# Editing a helical minibinder against an Aha1-like domain protein

A phenylalanine near the end of a target helix stood out in this binding site, because both helices of the starting 85-residue minibinder met it. The target was an Activator of Hsp90 ATPase homologue 1/2-like C-terminal domain-containing protein.

Target sequence: MAGRSRAVVSGFCRSPTPTAIESSSPESEARGLVNPTTDTIRLSTEIARPRGDVWAAFADTEARQQWSAPASERLVYDRDDFRTGGSAQYRCGSPEALEFSAAIDYIHVEEEEFAVHTDTVWHGNELLATGMITWSFADVPAGTSVTIVNQVVSFVGGDMIDGSRNGHRIALEQLGAFLTGPGQVGSSTTDGDGRST

Starting binder sequence: MKKKKGQTLEEQIEDAYDLLILQLEIAFEGFKNGLKFVAKLNKKRGMSKEELLEEIKIQEGIAKQPIEKAFEQFEENIKEIIENN

Predicted starting complex, target first:
Amino acid sequence: MAGRSRAVVSGFCRSPTPTAIESSSPESEARGLVNPTTDTIRLSTEIARPRGDVWAAFADTEARQQWSAPASERLVYDRDDFRTGGSAQYRCGSPEALEFSAAIDYIHVEEEEFAVHTDTVWHGNELLATGMITWSFADVPAGTSVTIVNQVVSFVGGDMIDGSRNGHRIALEQLGAFLTGPGQVGSSTTDGDGRST
Amino acid sequence: MKKKKGQTLEEQIEDAYDLLILQLEIAFEGFKNGLKFVAKLNKKRGMSKEELLEEIKIQEGIAKQPIEKAFEQFEENIKEIIENN
């Protein structure tokens, strides 16, 4: 059921367990979303690299495409205009299908400091979630602290939010590994209260 | 992998091979993207020859993981195919 890897860096991509979906008129479906579930996800990690290196791996579209999806999944940017006021579109999921699609609006990009962007995710025509995501990069004695805050709205229940939290956790781990190598001992990701996840 | 209706053993093995090839292609594309990142980073801030080599070794290590996993998945799929035929 929920045993496969969930990973989309900026997103909430999850393979939903099929549920009985009642078809209704197109007009009803366009307006008939249920009262959504909301949450704030906060995760951070420390990476033993200078902030400029960590930012470069985040800012570079091809690098982000590489570290943002688990080895069992694929993420492809169809377009990525990474700048304040720009936008992006990506697809992700199983390598054979890339069954999720997403759209990003870049609200503000401050080089080496932070990026604020939306991320809205669909499965086919089904709207799953949207969020306002802040990535922050700060110097610490051992390197760089990277923090994700995602103010997320789920249209398909709390399991999607759990999937997004897990996806963000994996992405932070993989960003660290992308810069420092696989099997980095001591890397950990913490939530907003300082617990390892 | 799921057996498709009416598939022969040969067709099932071919499907497992096709999946292996896809996974390897994705892994090598990722390796190329990692090497391009190292080149871009070197252009941005400069690296010694020793640092550049170390950065390239990091990308090689990253790329080896999905390659090894792809072959592990293939072996698992073959075992399942044999068990079901």
């Amino acid at each position: 059921m929920a045993g496969r890897s969930r990973a989309v860096v900026s997103g909430f991509c999850r393979s939903p367990t099929p549920t009985a979906i009642e078809s209704s008129s197109p007009e009803s479906e366009a307006r008939g979303l249920v009262n959504p579930t909301t949450d704030t996800i906060r995760l951070s990690t420390e990476i033993a690299r200078p902030r400029g290196d960590v930012w470069a791996a985040f800012a570079d579209t091809e690098a982000r495409q590489q570290w943002s999806a688990p080895a069992s999944e694929r993420l492809v940017y169809d377009r990525d205009d990474f700048r304040t006021g720009g936008s992006a579109q990506y697809r992700c999921g199983s390598p054979e299908a890339l069954e999720f699609s997403a759209a990003i609006d870049y609200i503000h990009v401050e080089e080496e400091e932070f990026a604020v962007h939306t991320d809205t995710v669909w499965h086919g025509n089904e709207l799953l979630a949207t969020g306002m995501i802040t990535w922050s990069f700060a110097d610490v004695p051992a390197g760089t602290s990277v923090t994700i805050v995602n103010q997320v709205v789920s249209f398909v229940g709390g399991d999607m939010i759990d999937g997004s939290r897990n996806g963000h956790r994996i992405a932070l781990e993989q960003l660290g590994a992308f810069l420092t190598g696989p099997g980095q001992v001591g890397s950990s990701t913490t939530d907003g209260d300082g617990r390892s996840t | 992998m799921k057996k498709k209706k009416g598939q022969t053993l040969e067709e099932q093995i071919e499907d497992a091979y096709d999946l292996l090839i896809l996974q390897l292609e994705i892994a090598f594309e990722g390796f190329k993207n990692g090497l391009k990142f190292v080149a871009k980073l070197n252009k941005k801030r400069g690296m010694s020859k020793e640092e550049l080599l170390e950065e390239i070794k990091i990308q090689e290590g990253i790329a080896k993981q999905p390659i090894e996993k792809a072959f592990e998945q293939f072996e698992e799929n073959i075992k399942e195919i044999i068990e079901n035929n």

That phenylalanine, target F178, lay against binder F37 from helix 1 and binder I62 from helix 2. All structures and all shifts in binding described here came from computation, not from experiment. Each mutant carried one or more binder edits and was compared with the reference, meaning the best design up to that point.

## G34W

G34W gave a large predicted loss of binding. The glycine, in helix 1, had only grazed target F178, whereas tryptophan packed against it, and binder L19 gained contact with target E96. The added contacts probably could not offset the cost of fitting a bulky ring where the helix approached the target closely.

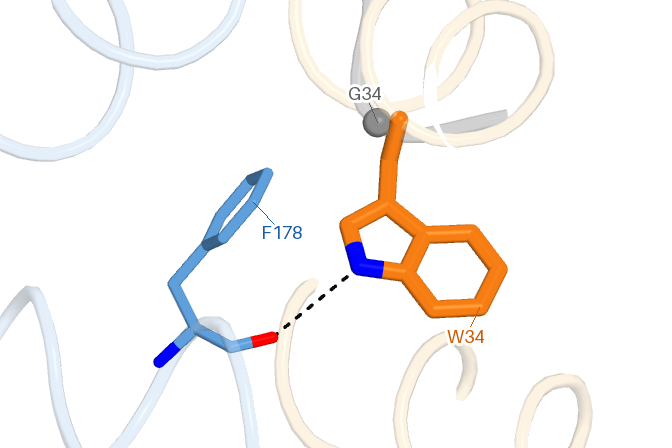
G34W beside target F178, with the old side chain in gray, the new one in orange and the target in blue. Here and below, any dashes link polar atoms that lie close in one sampled model; a bond that most other predictions lack is treated as absent in the text.

## G34S

G34S was predicted to weaken binding. Serine lightly touched target Q66 and F178, and binder F37 gained contact with target D60, but binder E29 lost its salt bridge to target R74. Even a small side chain here may have shifted the seating of helix 1.

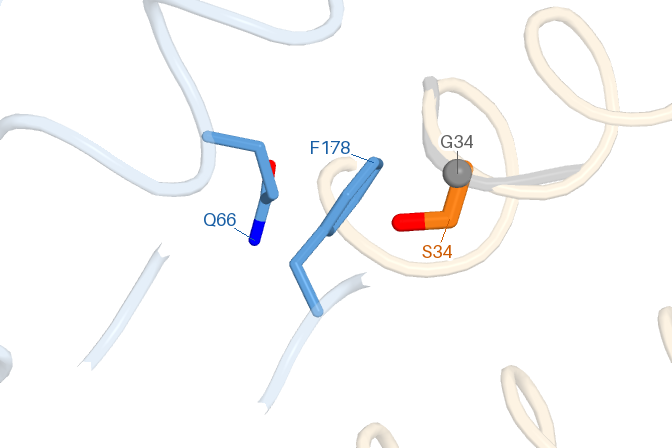
G34S with target Q66 and F178.

## F37S

With F37S came a large predicted loss. The phenylalanine had rested on a nonpolar patch formed by target A56, A57, A63, F178 and L179, and the mutant could not be placed reliably on the target. Serine was presumably too small and polar to cover that patch.

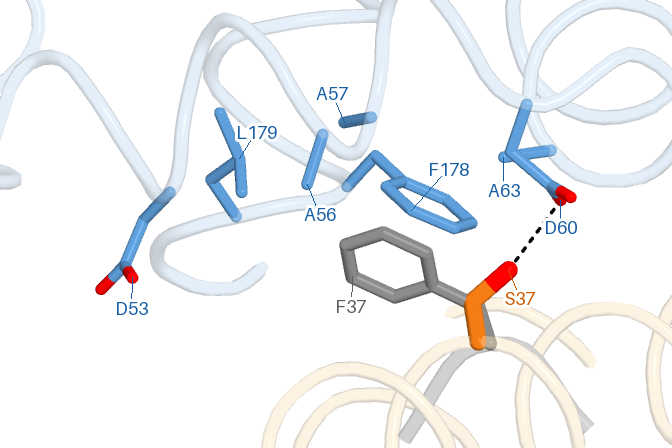
F37S among target A56, A57, A63, F178 and L179.

## N33E

The N33E mutant showed a predicted loss. Asparagine, in helix 1, had brushed target E62 and Q65. Glutamate packed against target Q66 instead, and the salt bridge from binder E29 to target R74 disappeared. An extra negative charge near target E62 may also have been unfavorable.

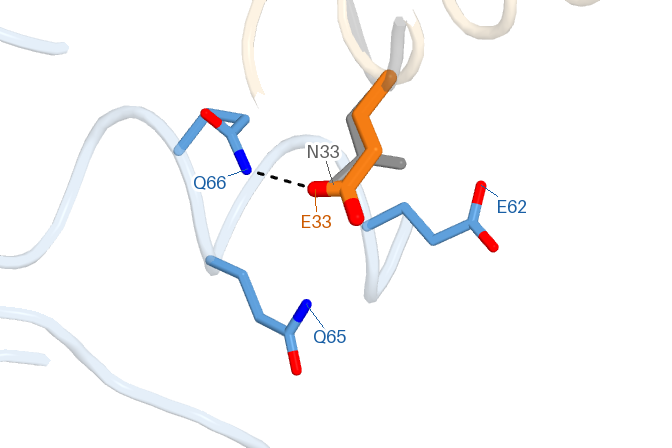
N33E with target E62, Q65 and Q66.

## L41E

L41E weakened predicted binding. This helix 1 leucine had packed against target D53, so the edit put two carboxylates close together, where they probably repelled each other. Binder F37 also lost contact with target L179 while gaining one with target D60.

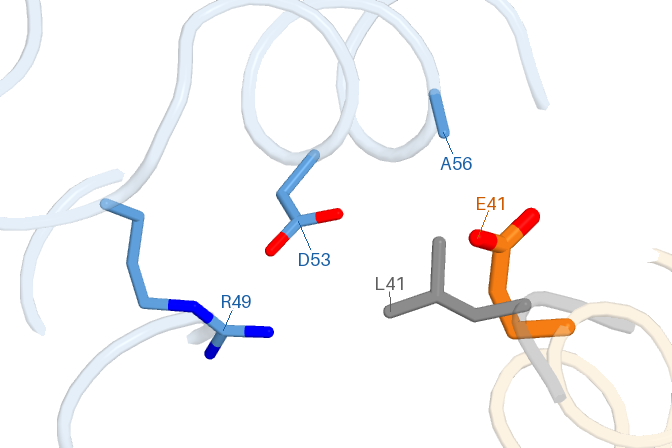
L41E near target R49, D53 and A56.

## F37M

F37M was predicted to weaken binding greatly. No dependable bound arrangement emerged once the ring was removed from its nonpolar patch. Because methionine is also hydrophobic, the result suggested that the patch needed the breadth or rigidity of phenylalanine as well.

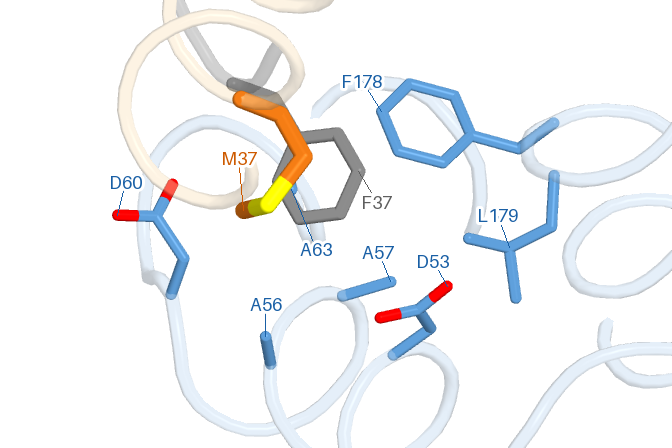
F37M with target A56, A57, A63, F178 and L179.

## K44Q

K44Q left predicted binding about the same and was not retained. The lysine, late in helix 1, had formed a salt bridge with target E112, while glutamine only skimmed target A56. That ion pair apparently contributed little, as is common when water competes for the charges.

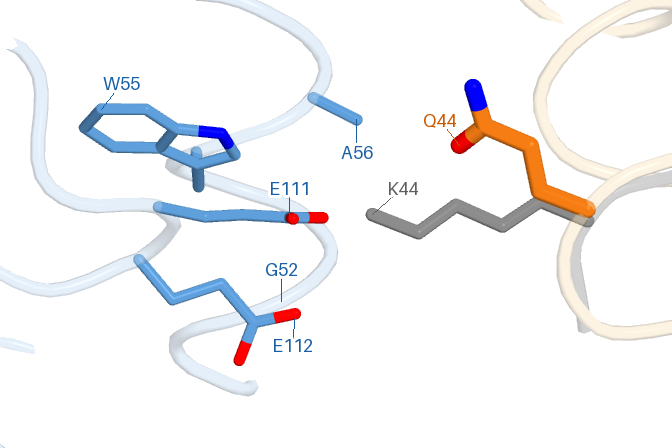
K44Q near target A56, E111 and E112.

## G34L, K44I and I62V

Together, G34L, K44I and I62V produced a large predicted loss. Binder L34 pressed against target Q66 and F178, binder I44 gave up the salt bridge to target E112, and binder V62 kept isoleucine's contact with target F178. The earlier glycine edits made G34L the likeliest cause, although this mutant did not isolate it.

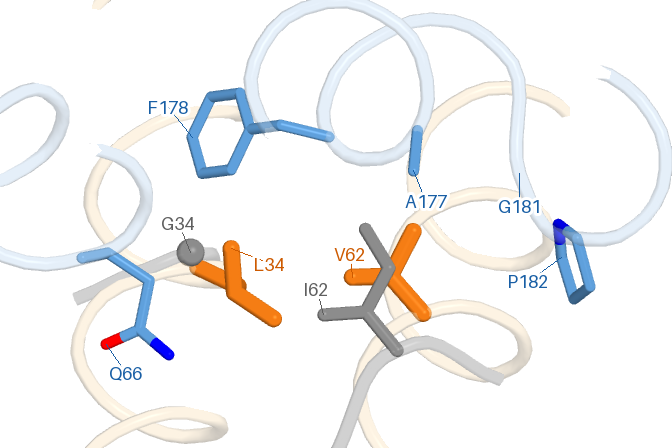
I62V and G34L with target Q66, F178 and P182.

## I58R

A predicted loss followed I58R. The isoleucine, in helix 2, had lain against target T180. Arginine spread across target L179, T180 and G181 and hydrogen-bonded to the L179 backbone, but it brought positive charge near target R49. Binder Q59 also lost its hydrogen bond to the target F178 backbone, and these costs may have outweighed the wider contact.

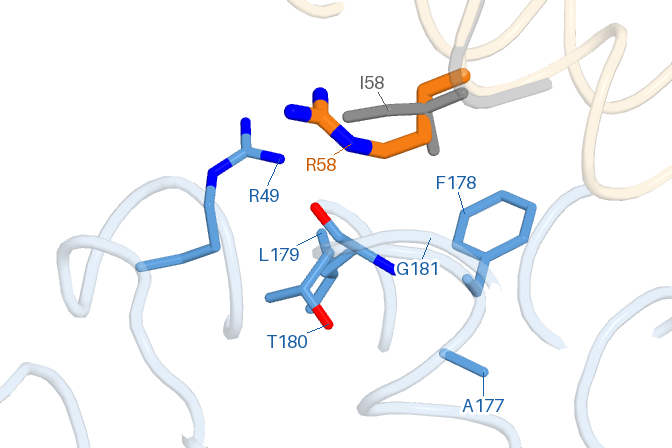
I58R with target R49, L179, T180 and G181.

## G30A

G30A was predicted to weaken binding. Glycine and alanine at this helix 1 position both made only glancing contact with target Q66, so the contacts did not explain the result.

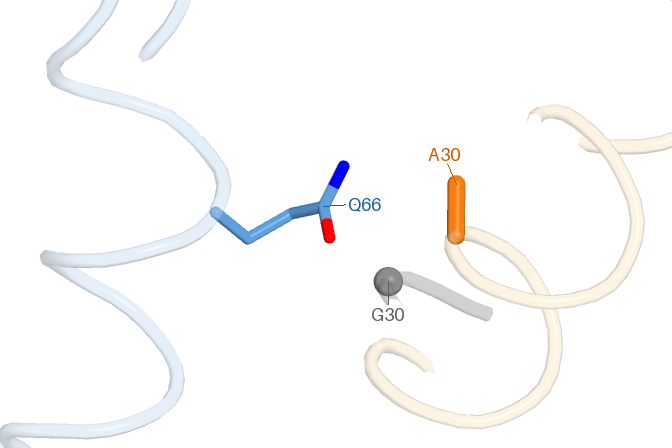
G30A beside target Q66.

## E55R

E55R yielded a predicted gain and became the reference. The helix 2 glutamate had formed a salt bridge with target R49. Arginine paired with target D53 instead, hydrogen-bonded to the target L179 backbone and packed against R49 despite their shared charge. Elsewhere, binder I62 reached target P182, and binder E51 came near the similarly charged target D53. Arginine's reach and multiple hydrogen-bond donors plausibly more than repaid the repulsions.

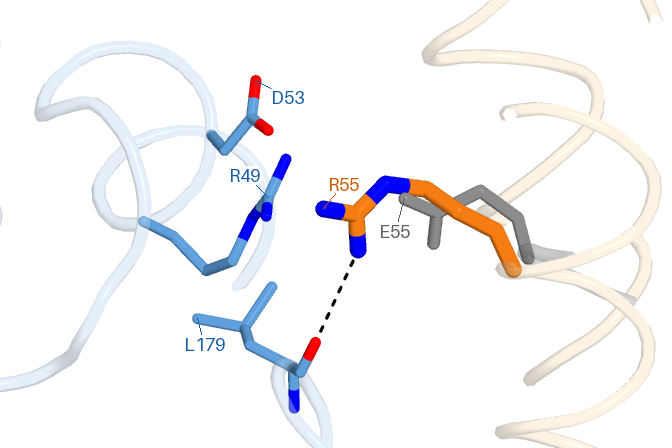
E55R with target R49, D53 and L179.

## G34Q

Added to the E55R reference, G34Q caused a large predicted loss. Glutamine packed against target Q66 and F178, where glycine had made little contact, and binder K44 gained a salt bridge to target E112. Polar and nonpolar replacements had now both fared poorly, which pointed to limited room at this position.

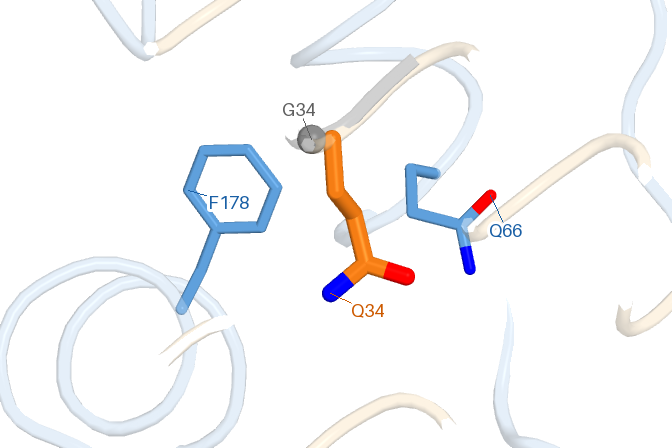
G34Q with target Q66 and F178.

## E14K

Predicted binding was essentially unchanged by E14K, and the reference stood. Neither side chain at this helix 1 position made lasting contact with the target, which probably explained why reversing the charge mattered so little.

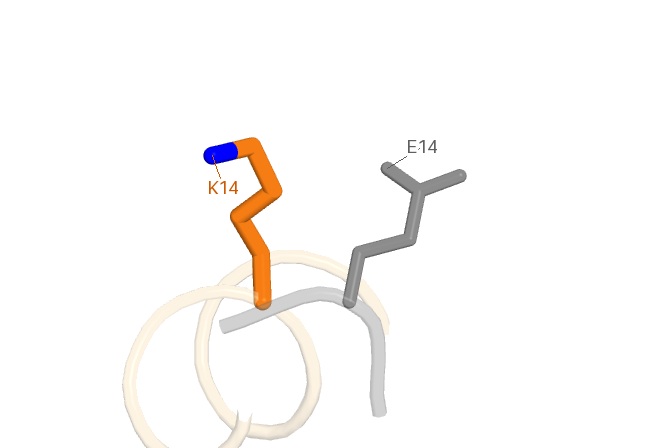
E14K, with no target residue near enough to be drawn.

## L19Y, F37A and E51D

The combination of L19Y, F37A and E51D was predicted to weaken binding sharply. In the reference, binder L19 had grazed target E96, binder F37 had covered the nonpolar patch, and binder E51 had paired with target R49 while lying near target D53. The mutant had no reliable placement from which to read new contacts. It resembled the single F37 mutants, making removal of the ring a likely cause without excluding the other edits.

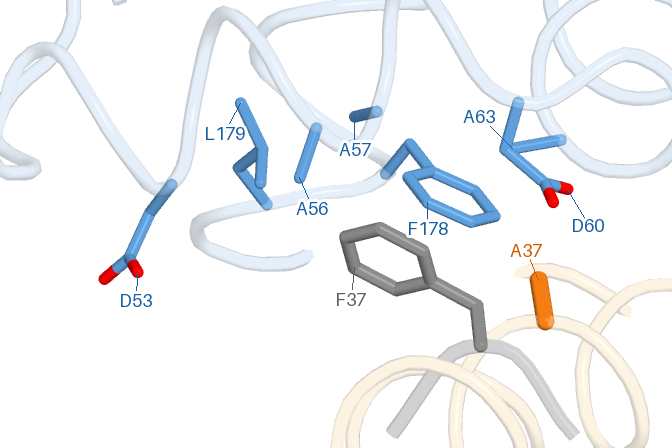
F37A among target A56, A57, A63, F178 and L179.

## P66R

P66R was predicted to strengthen binding and joined E55R in the reference. The proline had made no persistent target contact, whereas arginine hydrogen-bonded to the backbone of target A71, in a loop. Removing proline, which lacks a backbone amide hydrogen, may also have steadied helix 2.

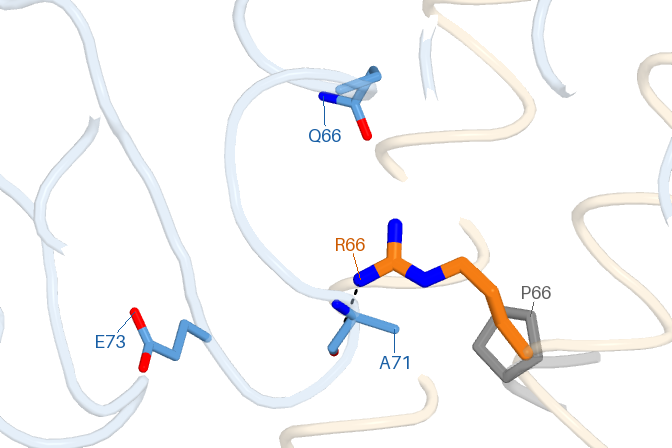
P66R near target Q66, A71 and E73.

## I62V, Q65M and K69Q

The helix 2 edits I62V, Q65M and K69Q brought a predicted gain, and all three entered the reference. Binder V62 kept contact with target P182 but no longer reached target F178. Binder M65 packed against P182 as glutamine had, perhaps suiting its nonpolar ring better, and binder Q69 met target A71 where lysine had made no lasting contact.

Elsewhere, binder R66 added hydrogen bonds to the backbones of target Q66 and A69, binder L19 settled against target P95, and binder R55 lost its hydrogen bond to target L179. No single edit could be credited.

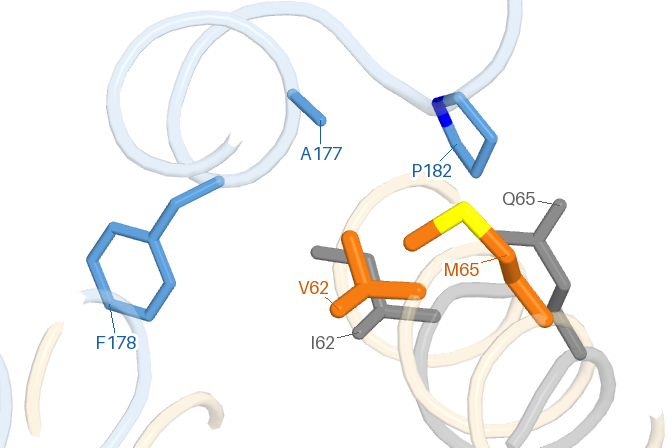
I62V and Q65M with target A177, F178 and P182.

## Q23M

Q23M made no appreciable difference to predicted binding and was not kept. Both side chains, on helix 1, only brushed target A71, S72 and P95, so methionine probably buried little extra surface. Binder R55 regained its hydrogen bond to the target L179 backbone but lost its salt bridge to target D53.

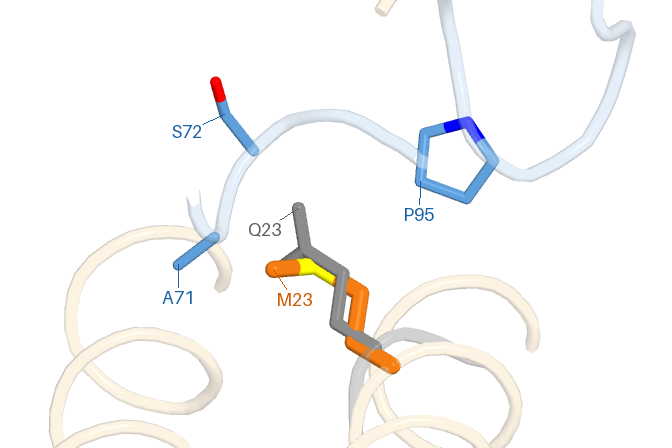
Q23M near target A71, S72 and P95.

## The design with E55R, I62V, Q65M, P66R and K69Q

The best design carried these five edits, all in helix 2. It showed a large predicted gain over the starting binder, and its interface was modelled with confidence.

Final binder sequence: MKKKKGQTLEEQIEDAYDLLILQLEIAFEGFKNGLKFVAKLNKKRGMSKEELLERIKIQEGVAKMRIEQAFEQFEENIKEIIENN

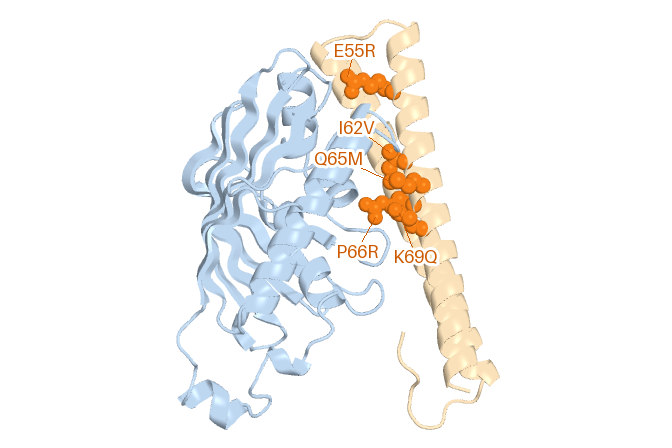
The whole final complex, with the target in pale blue, the binder in pale orange and the side chains that differ from the start as orange spheres.

On helix 1, the predictions favored phenylalanine at binder position 37, covering target A56, A57, A63, F178 and L179, with glycine at binder positions 30 and 34. Around them, the nonpolar binder residues L19, L22 and I26 lay against target P95. Complementary charges completed this face, pairing binder E29 with target R74, binder K36 and K40 with target E62, and binder R45 with target D53.

On helix 2, they favored arginine at position 55 to reach target D53, and arginine at 66 to bond with the target backbone around A69 and P70. Isoleucine was preferred to arginine at binder position 58. Binder V62 and M65, against target P182, and binder Q69, against target A71, were favored as a set.

The changes to avoid, by these predictions, were removing the ring of binder F37, adding side chains at positions 30 or 34, and placing glutamate at 33 or 41 near acidic target residues. More contact alone was a poor guide, since larger residues at binder positions 34 and 58 touched more of the target yet weakened predicted binding.